# Antibody design against a UPF0033 domain-containing protein

The target was a UPF0033 domain-containing protein from Gammaproteobacteria.

Target sequence: MSSEPLEIDARGLMCPLPLLRLKKALVSVEVGERVRILATDPAARLDFGVFLEQAGHLQITCEEHGEWLCFVIEKGPKTS

Starting antibody Fv, numbered sequentially along each chain: VH: DVQLQESGPSLVKPSQTLSLTCSVTGDSIRKDDWSWIRKFPGNRLEYMGYVSYLGRIYYNPSLKSRISITRDTSKNQYYLDLNSVTTEDTATYYCANDTDDYWGQGTLVTVSA VL: DIVLTQSPATLSVTPGNSVSLSCRASQSVSNSLHWYQQKSHESPRLLIKFVTRSASGIPSRFSGSGSGTDFTLSINSVETEDFGMYFCQQEKGEPATFGGGTKLEIK

In silico complex, binder last:
Amino acid sequence: MSSEPLEIDARGLMCPLPLLRLKKALVSVEVGERVRILATDPAARLDFGVFLEQAGHLQITCEEHGEWLCFVIEKGPKTS
Amino acid sequence: DVQLQESGPSLVKPSQTLSLTCSVTGDSIRKDDWSWIRKFPGNRLEYMGYVSYLGRIYYNPSLKSRISITRDTSKNQYYLDLNSVTTEDTATYYCANDTDDYWGQGTLVTVSA
Amino acid sequence: DIVLTQSPATLSVTPGNSVSLSCRASQSVSNSLHWYQQKSHESPRLLIKFVTRSASGIPSRFSGSGSGTDFTLSINSVETEDFGMYFCQQEKGEPATFGGGTKLEIK
Repeated sequence: MSSEPLEIDARGLMCPLPLLRLKKALVSVEVGERVRILATDPAARLDFGVFLEQAGHLQITCEEHGEWLCFVIEKGPKTS
Repeated sequence: DVQLQESGPSLVKPSQTLSLTCSVTGDSIRKDDWSWIRKFPGNRLEYMGYVSYLGRIYYNPSLKSRISITRDTSKNQYYLDLNSVTTEDTATYYCANDTDDYWGQGTLVTVSA
Repeated sequence: DIVLTQSPATLSVTPGNSVSLSCRASQSVSNSLHWYQQKSHESPRLLIKFVTRSASGIPSRFSGSGSGTDFTLSINSVETEDFGMYFCQQEKGEPATFGGGTKLEIK
């Protein structure tokens, strides 16, 4: 297992593409692993928030870097 | 399990609209994202677009003036319309869910006078 | 569009030997590079996601490496079921694009 999160650069992509990239990354990692995703579309904050709550994943951080955002997300266990 | 099947005409005349249906079984299309991908003669693949589980649409810019992707959740189907086709649109068309790697079998559509 | 150039176009191999397939991007795609297999009369099948991560159910003889613009799919000890087309795909840019493919065939 890598010591660094899987990083997805979605800067320059417009809704709904950043969310699609995030979903594909989360399917590709195990529970407890982290994904880092970079985005410029301001809609990503809302789109990710809704998706993470529904899917049971945890937003660890969201850092602003001027024109773009950096999210770190941890894959949560599925609830039955 | 989830299965996808393309249906529609195998022959379309130039300048007409190419219309395809993807029928999905095994789960509701409302829950996931669904795409269209085509393969030209000579093995070139092109990502055409998709519809998200929230009903949002993405189109490849090269097709944006001609393409429409829609869905009918009551029928568990989604659709491709490609307007003003030419022989360069001859390809095998696939419906797919990219995230979970589910693909239809593909349907060859020939555009010929 | 980001162009992916795969080489060689055709690769002939005797089963049991190992091969490497190349994919080169016209600009950095970071790690948003995936590999698909497509056998005759079948739909594409995802092999490797994000350069190195095997898709579910993919034999361990398939592995990926590379970064940025240069990527490799390796198949150790090729089996007869592996013959077919191999495509790389990038999702860094808009639109997502595929390489032209490498045909793996029996020598």

All structures and outcomes described here were computed predictions, not experimental measurements.

## 1. Heavy-chain p.Tyr50His/p.Tyr58Glu

With heavy-chain p.Tyr50His/p.Tyr58Glu in place, the binder was predicted to match the starting design, which remained the reference, the best design so far. Both CDR-H2 tyrosines had rested against target Pro16 and Leu17, and Tyr50 also touched target Leu20 and hydrogen-bonded to the Pro16 backbone. His50 kept only Leu20, and Glu58 only Leu17. The contacts did not explain why these losses were tolerated.

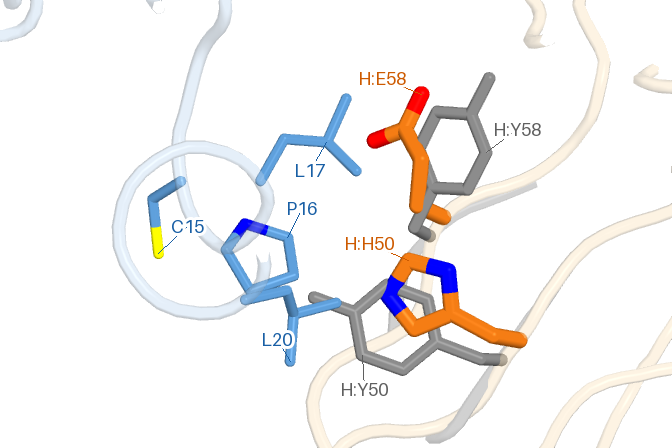
Heavy-chain p.Tyr50His/p.Tyr58Glu, with old side chains in gray, new ones in orange, and target Cys15, Pro16, Leu17 and Leu20 in blue. Each close-up shows one of several predicted models, with close polar atoms joined by dashes; some don't hold up in repeat predictions, and the text doesn't count them.

## 2. Heavy-chain p.Thr99Glu

Assessed for binding to the target, the heavy-chain p.Thr99Glu variant was predicted to bind about as strongly as the reference, and was not retained. In CDR-H3, Thr99 had lain against target Val27, whereas Glu99 only grazed target Lys24 and Val27. The added carboxylate formed no salt bridge despite the nearby lysine.

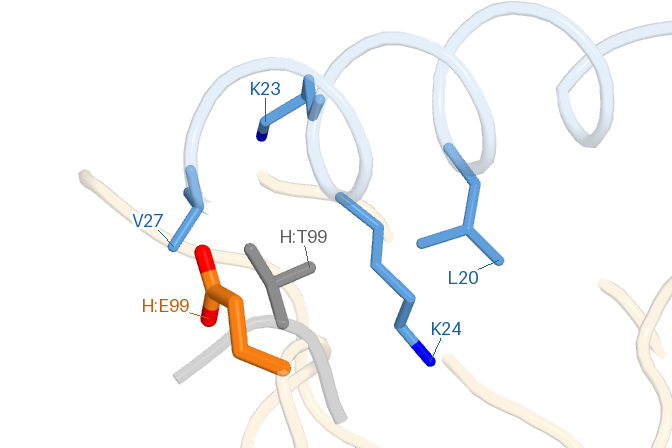
Heavy-chain p.Thr99Glu beside target Leu20, Lys23, Lys24 and Val27.

## 3. Light-chain p.Arg53Thr/p.Glu91Arg

Upon light-chain p.Arg53Thr/p.Glu91Arg, the complex was predicted to form far less readily, and the reference stood. Arg53 in CDR-L2 had contacted target Leu6 and hydrogen-bonded to the backbone of target Ser28. Glu91 in CDR-L3 had formed salt bridges with target Arg21 and Lys24. The variant could not be placed reliably on the target. Repulsion between Arg91 and those basic residues was plausible, but the two mutations were not tested separately.

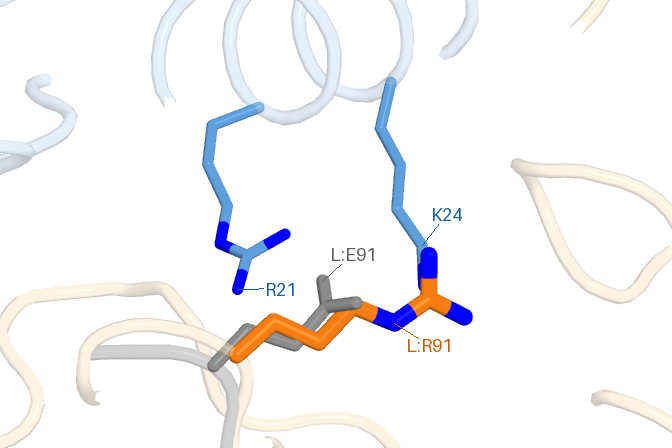
Light-chain p.Glu91Arg, superimposed on the reference pose, with target Arg21 and Lys24.

## 4. Light-chain p.Arg53Trp

The light-chain p.Arg53Trp variant was predicted to lose much of the reference's affinity and was discarded. No dependable binding arrangement emerged, so its contacts were unknown. A bulky, rigid indole may have fitted poorly where the flexible arginine had reached target Leu6 and the Ser28 backbone.

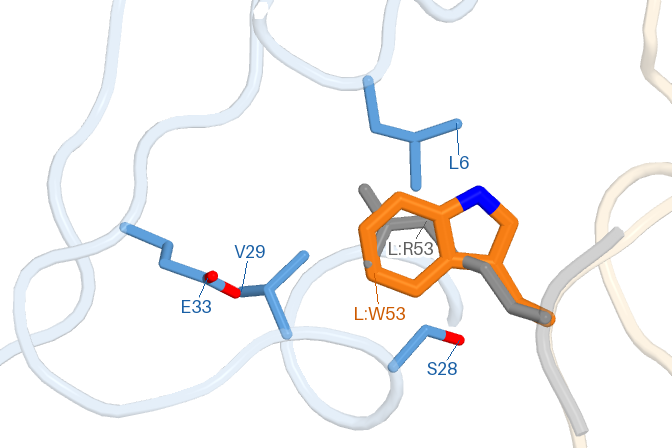
Light-chain p.Arg53Trp with target Leu6, Ser28, Val29 and Glu33.

## 5. Heavy-chain p.Asp100Ser and light-chain p.Asn31Asp/p.Phe50Gln

There was reason to expect that heavy-chain p.Asp100Ser with light-chain p.Asn31Asp/p.Phe50Gln made binding much weaker, so the reference was kept. Asp100 had only brushed target Val27, and Asn31 had hydrogen-bonded to the backbone of target Glu7. Phe50 in CDR-L2 had nestled among target Leu6, Ile8, Lys24, Ala25 and Ser28, between a strand and a helix. Removing that ring was a likely cause, although the variant's uncertain placement and three simultaneous mutations prevented a firm assignment.

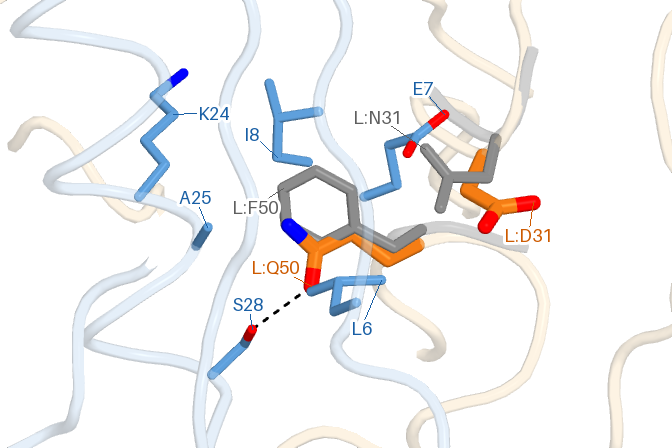
Light-chain p.Asn31Asp/p.Phe50Gln with target Leu6, Glu7, Ile8, Lys24, Ala25 and Ser28.

## 6. Heavy-chain p.Thr99Val

Heavy-chain p.Thr99Val was a predicted gain for binding, and this design became the reference. Val99 preserved threonine's contact with target Val27 and added one with target Lys23. Valine has nearly the same branched shape, with a methyl group in place of the hydroxyl. It probably suited Val27 and the hydrocarbon stem of Lys23 better than either threonine or glutamate had.

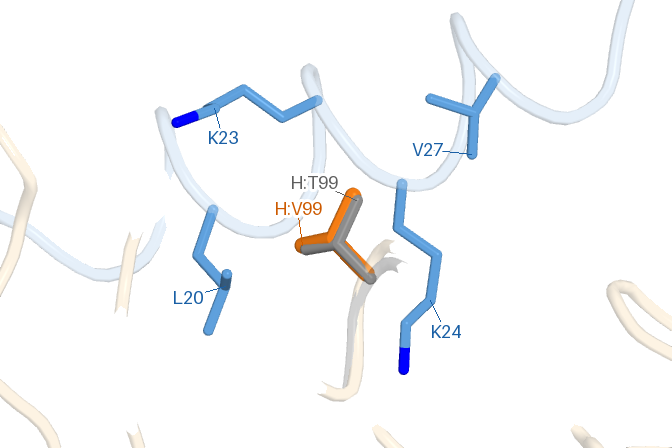
Heavy-chain p.Thr99Val beside target Leu20, Lys23, Lys24 and Val27.

## 7. Heavy-chain p.Lys31Ile/p.Asp33Glu and light-chain p.Phe50Asp

With heavy-chain p.Lys31Ile/p.Asp33Glu and light-chain p.Phe50Asp in place, the binder was predicted to fall far short of the reference and was set aside. In CDR-H1, position 31 still scarcely reached target Lys23, while Glu33 preserved the salt bridge to it. Light-chain Asp50, however, merely skimmed target Leu6, Ile8 and Arg21, and heavy-chain Val99 lost target Val27. Placing a charge on the phenylalanine's largely nonpolar site probably outweighed the hydrogen bonds gained elsewhere.

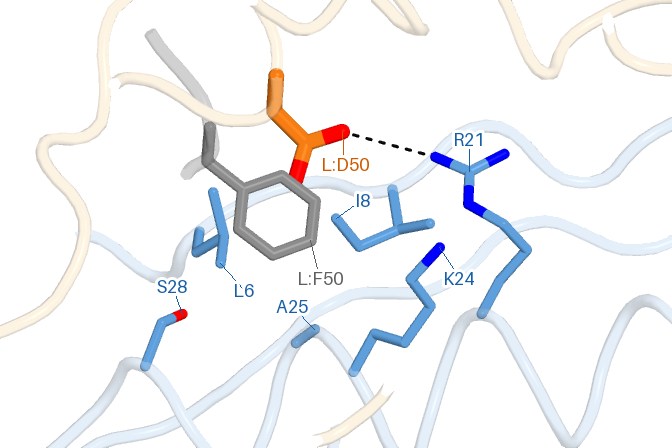
Light-chain p.Phe50Asp with target Leu6, Ile8, Arg21, Lys24, Ala25 and Ser28.

## 8. Light-chain p.Glu94Lys

When binding was computed for light-chain p.Glu94Lys, the variant bound far less strongly than the reference and was dropped. Both the old and new CDR-L3 side chains touched target Leu17, while target Lys24 exchanged a contact with light-chain His34 for one with heavy-chain Asp98. These small shifts did not explain so large a loss. The charge reversal may have been unfavorable near the target's basic helix.

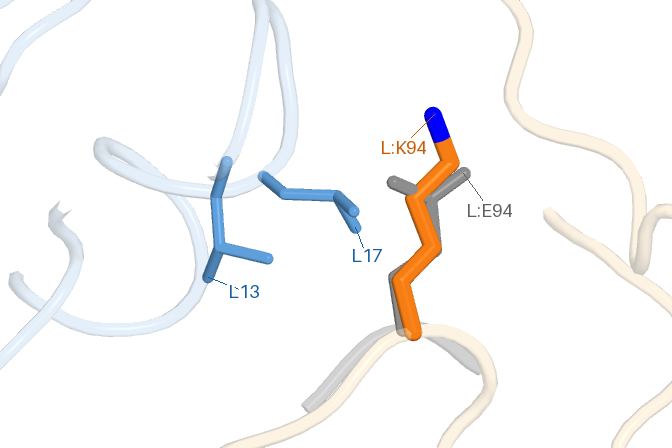
Light-chain p.Glu94Lys beside target Leu13 and Leu17.

## 9. Light-chain p.Asn31Leu

Upon light-chain p.Asn31Leu, the modelled complex formed about as readily, leaving the reference unchanged. This CDR-L1 position gave up its hydrogen bond to the target Glu7 backbone and only brushed target Leu6 and Glu7. Elsewhere, light-chain Arg53 gained a salt bridge with target Glu33, and heavy-chain Tyr53 lost target Phe51. The hydrogen bond appeared dispensable or readily offset.

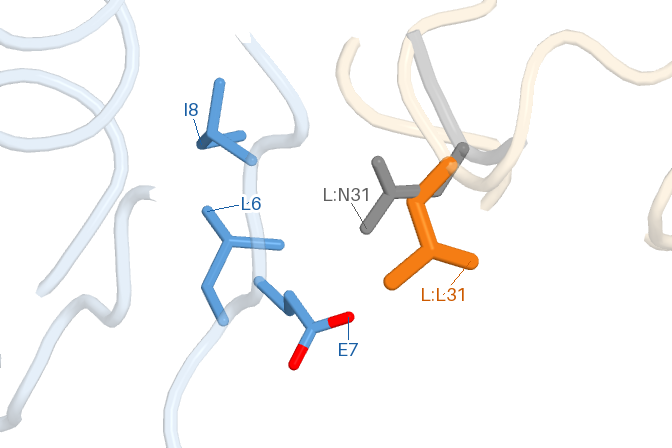
Light-chain p.Asn31Leu beside target Leu6, Glu7 and Ile8.

## 10. Light-chain p.Arg53Lys

The light-chain p.Arg53Lys variant was expected to keep roughly the affinity of the reference and was not adopted. Lys53 still lay against target Leu6 but lacked the hydrogen bond to the target Ser28 backbone. Together with the tryptophan result, this suggested that a flexible, positive side chain mattered more than that bond.

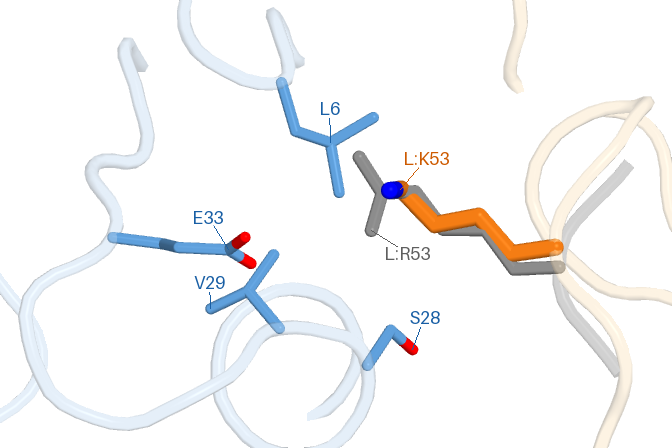
Light-chain p.Arg53Lys with target Leu6, Ser28, Val29 and Glu33.

## 11. Heavy-chain p.Asp33Tyr/p.Asp100Phe

Heavy-chain p.Asp33Tyr/p.Asp100Phe could be expected to make binding much weaker, and the reference stood. Tyr33 kept contact with target Leu20 but lost the salt bridge to target Lys23, which heavy-chain Asp32 took over. Phe100 settled against target Val27. Meanwhile, heavy-chain Tyr50 lost its hydrogen bond to target Pro16, and heavy-chain Tyr53 and Tyr58 lost packing on target Phe51 and Pro16, respectively. Either new ring, or both, may have disturbed the seating of CDR-H2.

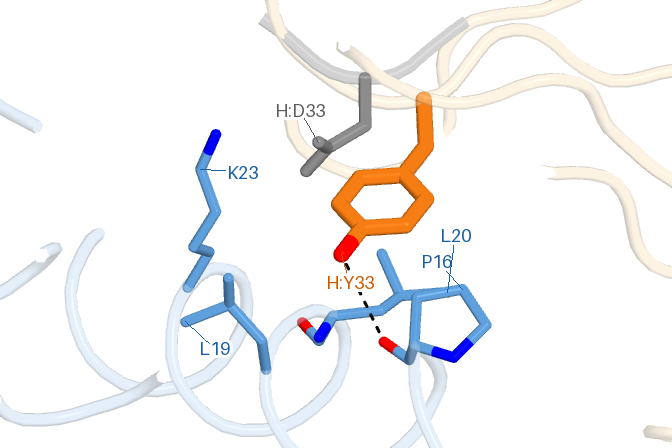
Heavy-chain p.Asp33Tyr with target Pro16, Leu19, Leu20 and Lys23.

## 12. Heavy-chain p.Asp98Glu and light-chain p.Glu91Asp

Heavy-chain p.Asp98Glu with light-chain p.Glu91Asp was a computed gain for binding, and both mutations joined Val99 in the reference. Asp98 in CDR-H3 had hardly reached target Lys24, whereas the longer Glu98 formed a salt bridge with it and contacted target Leu20. The shorter Asp91 stopped packing against Lys24 but kept salt bridges to it and target Arg21. Engaging Lys24 from both chains probably helped, although neither mutation was tested alone.

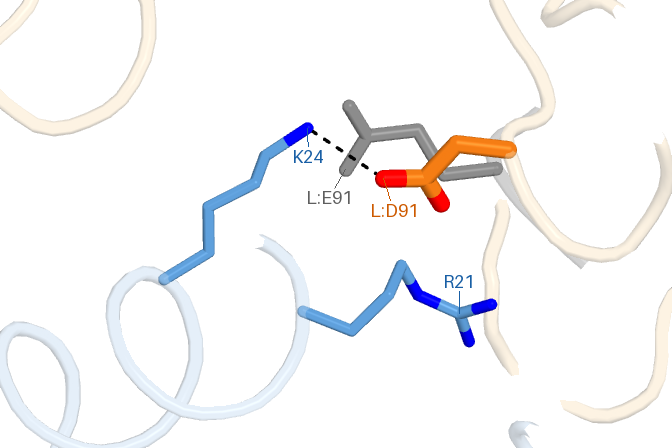
Light-chain p.Glu91Asp beside target Arg21 and Lys24.

## 13. Light-chain p.Phe50Lys

With light-chain p.Phe50Lys in place, the binder was predicted to underperform the reference and was not kept. Lys50 retained target Leu6 but lost target Ile8, Lys24, Ala25 and Ser28. Light-chain Lys49 and Gly93 gained hydrogen bonds, apparently too little to compensate. This single mutation supported the inference that the site favored a broad, nonpolar ring.

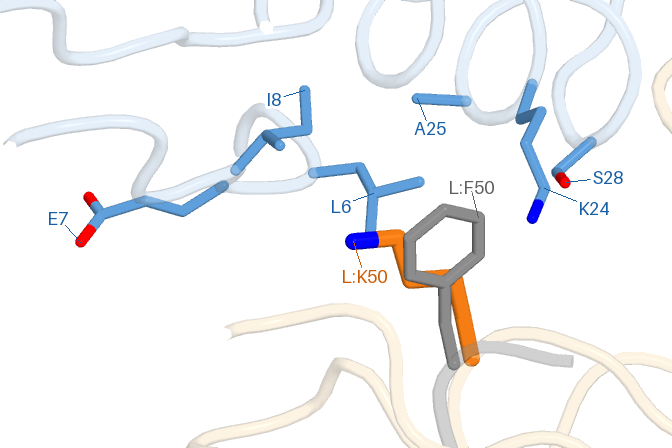
Light-chain p.Phe50Lys with target Leu6, Glu7, Ile8, Lys24, Ala25 and Ser28.

## 14. Heavy-chain p.Tyr53Arg and light-chain p.Ser32Asp/p.Phe50Ile

The variant combining heavy-chain p.Tyr53Arg and light-chain p.Ser32Asp/p.Phe50Ile was predicted to bind far less strongly than the reference and was discarded. Heavy-chain Arg53 kept tyrosine's hydrogen bond to target Gln54, but lost target Leu19 and Phe51 and brought positive charge near target Lys23. Light-chain Ile50 reached only target Leu6 and Ala25. Light-chain Asp32 turned a hydrogen bond with target Arg21 into a salt bridge, which seemingly could not offset the other changes.

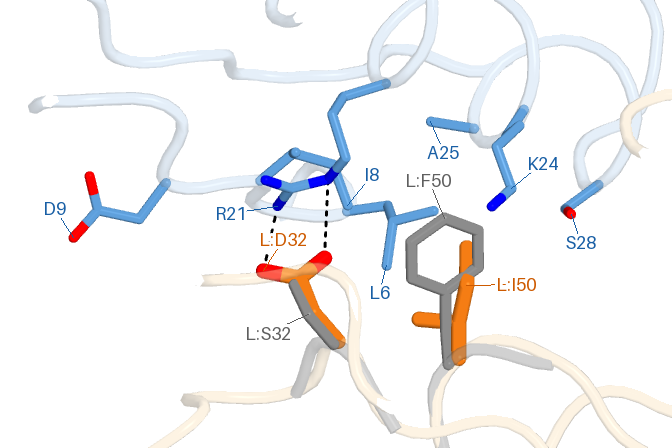
Light-chain p.Ser32Asp/p.Phe50Ile with target Leu6, Ile8, Asp9, Arg21, Lys24, Ala25 and Ser28.

## 15. Heavy-chain p.Ile29Val/p.Ser52Asp and light-chain p.Pro95Leu

Upon heavy-chain p.Ile29Val/p.Ser52Asp and light-chain p.Pro95Leu, the complex was predicted to form more readily, and this design became the reference. Before and after, positions 29 and 95 made no lasting target contact, and position 52 only grazed target Pro16. However, the backbones of light-chain Gly93 and Glu94 gained hydrogen bonds to target Arg21, which lost its salt bridge with light-chain Asp91. Some heavy-chain packing on target Pro16 and Leu20 also disappeared. Removing proline may have let CDR-L3 rearrange, but no single mutation could be credited.

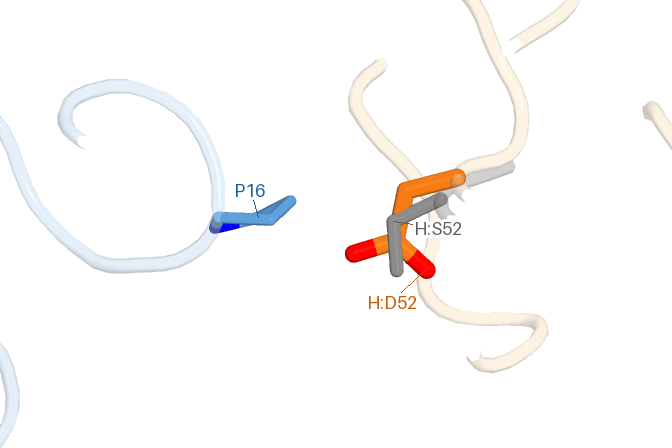
Heavy-chain p.Ser52Asp beside target Pro16.

## 16. Heavy-chain p.Tyr58Phe/p.Glu98Asn

Heavy-chain p.Tyr58Phe/p.Glu98Asn was a predicted loss for binding and was not carried forward. Phe58 no longer held target Leu17, while neutral Asn98 kept target Leu20 but lost the salt bridge to target Lys24. Hydrogen bonds from heavy-chain Tyr50 and light-chain Glu94 were also lost. The missing charge was a plausible cause, though either mutation could have contributed.

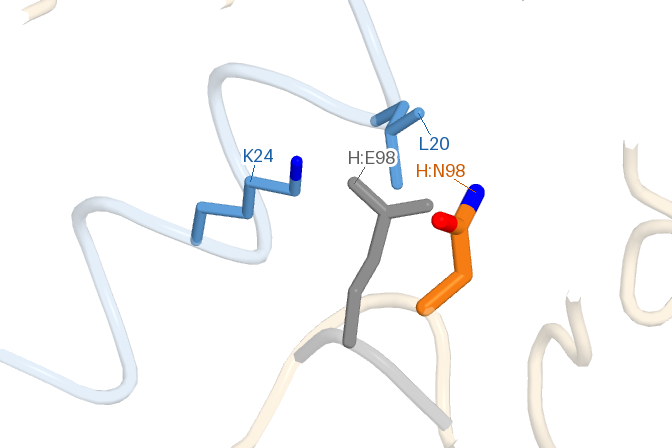
Heavy-chain p.Glu98Asn beside target Leu20 and Lys24.

## The final design and the target's preferences

Design 15 was the best overall, with a confidently modelled interface and far better predicted binding than the start. It carried heavy-chain p.Ile29Val/p.Ser52Asp/p.Asp98Glu/p.Thr99Val and light-chain p.Glu91Asp/p.Pro95Leu.

Final sequence: VH: DVQLQESGPSLVKPSQTLSLTCSVTGDSVRKDDWSWIRKFPGNRLEYMGYVDYLGRIYYNPSLKSRISITRDTSKNQYYLDLNSVTTEDTATYYCANEVDDYWGQGTLVTVSA VL: DIVLTQSPATLSVTPGNSVSLSCRASQSVSNSLHWYQQKSHESPRLLIKFVTRSASGIPSRFSGSGSGTDFTLSINSVETEDFGMYFCQQDKGELATFGGGTKLEIK

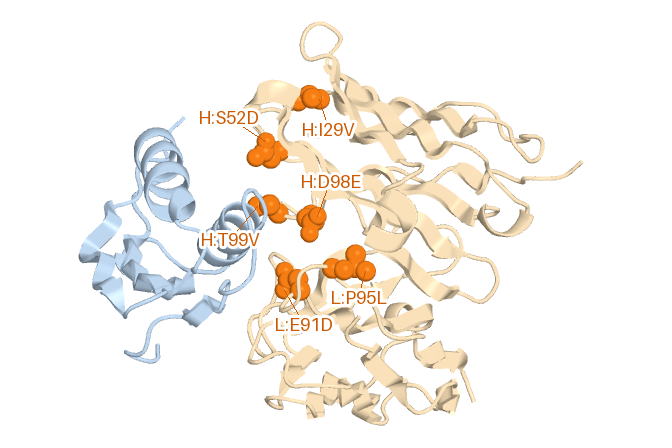
The final complex, with the target in pale blue, the binder in pale orange, and side chains that differ from the start as orange spheres.

The predictions favored acidic side chains facing the target's basic helix: heavy-chain Asp33 at target Lys23, and heavy-chain Glu98 with light-chain Asp91 at target Lys24. The CDR-L3 backbone held target Arg21. Around these charges they favored nonpolar packing, notably aromatic light-chain Phe50 between strand and helix, and small heavy-chain Val99 on target Val27. Heavy-chain Tyr50, Tyr53 and Tyr58 covered target Leu17, Leu19, Leu20 and Phe51, although Tyr50 and Tyr58 tolerated one joint replacement. Light-chain position 53 accepted arginine or lysine.

The predictions disfavored lysine at light-chain position 94, tryptophan at light-chain position 53, and every design that replaced light-chain Phe50. On evidence from combined mutations only, they also argued against arginine at light-chain position 91 or heavy-chain position 53, and against removing the acids at heavy-chain positions 33 and 98.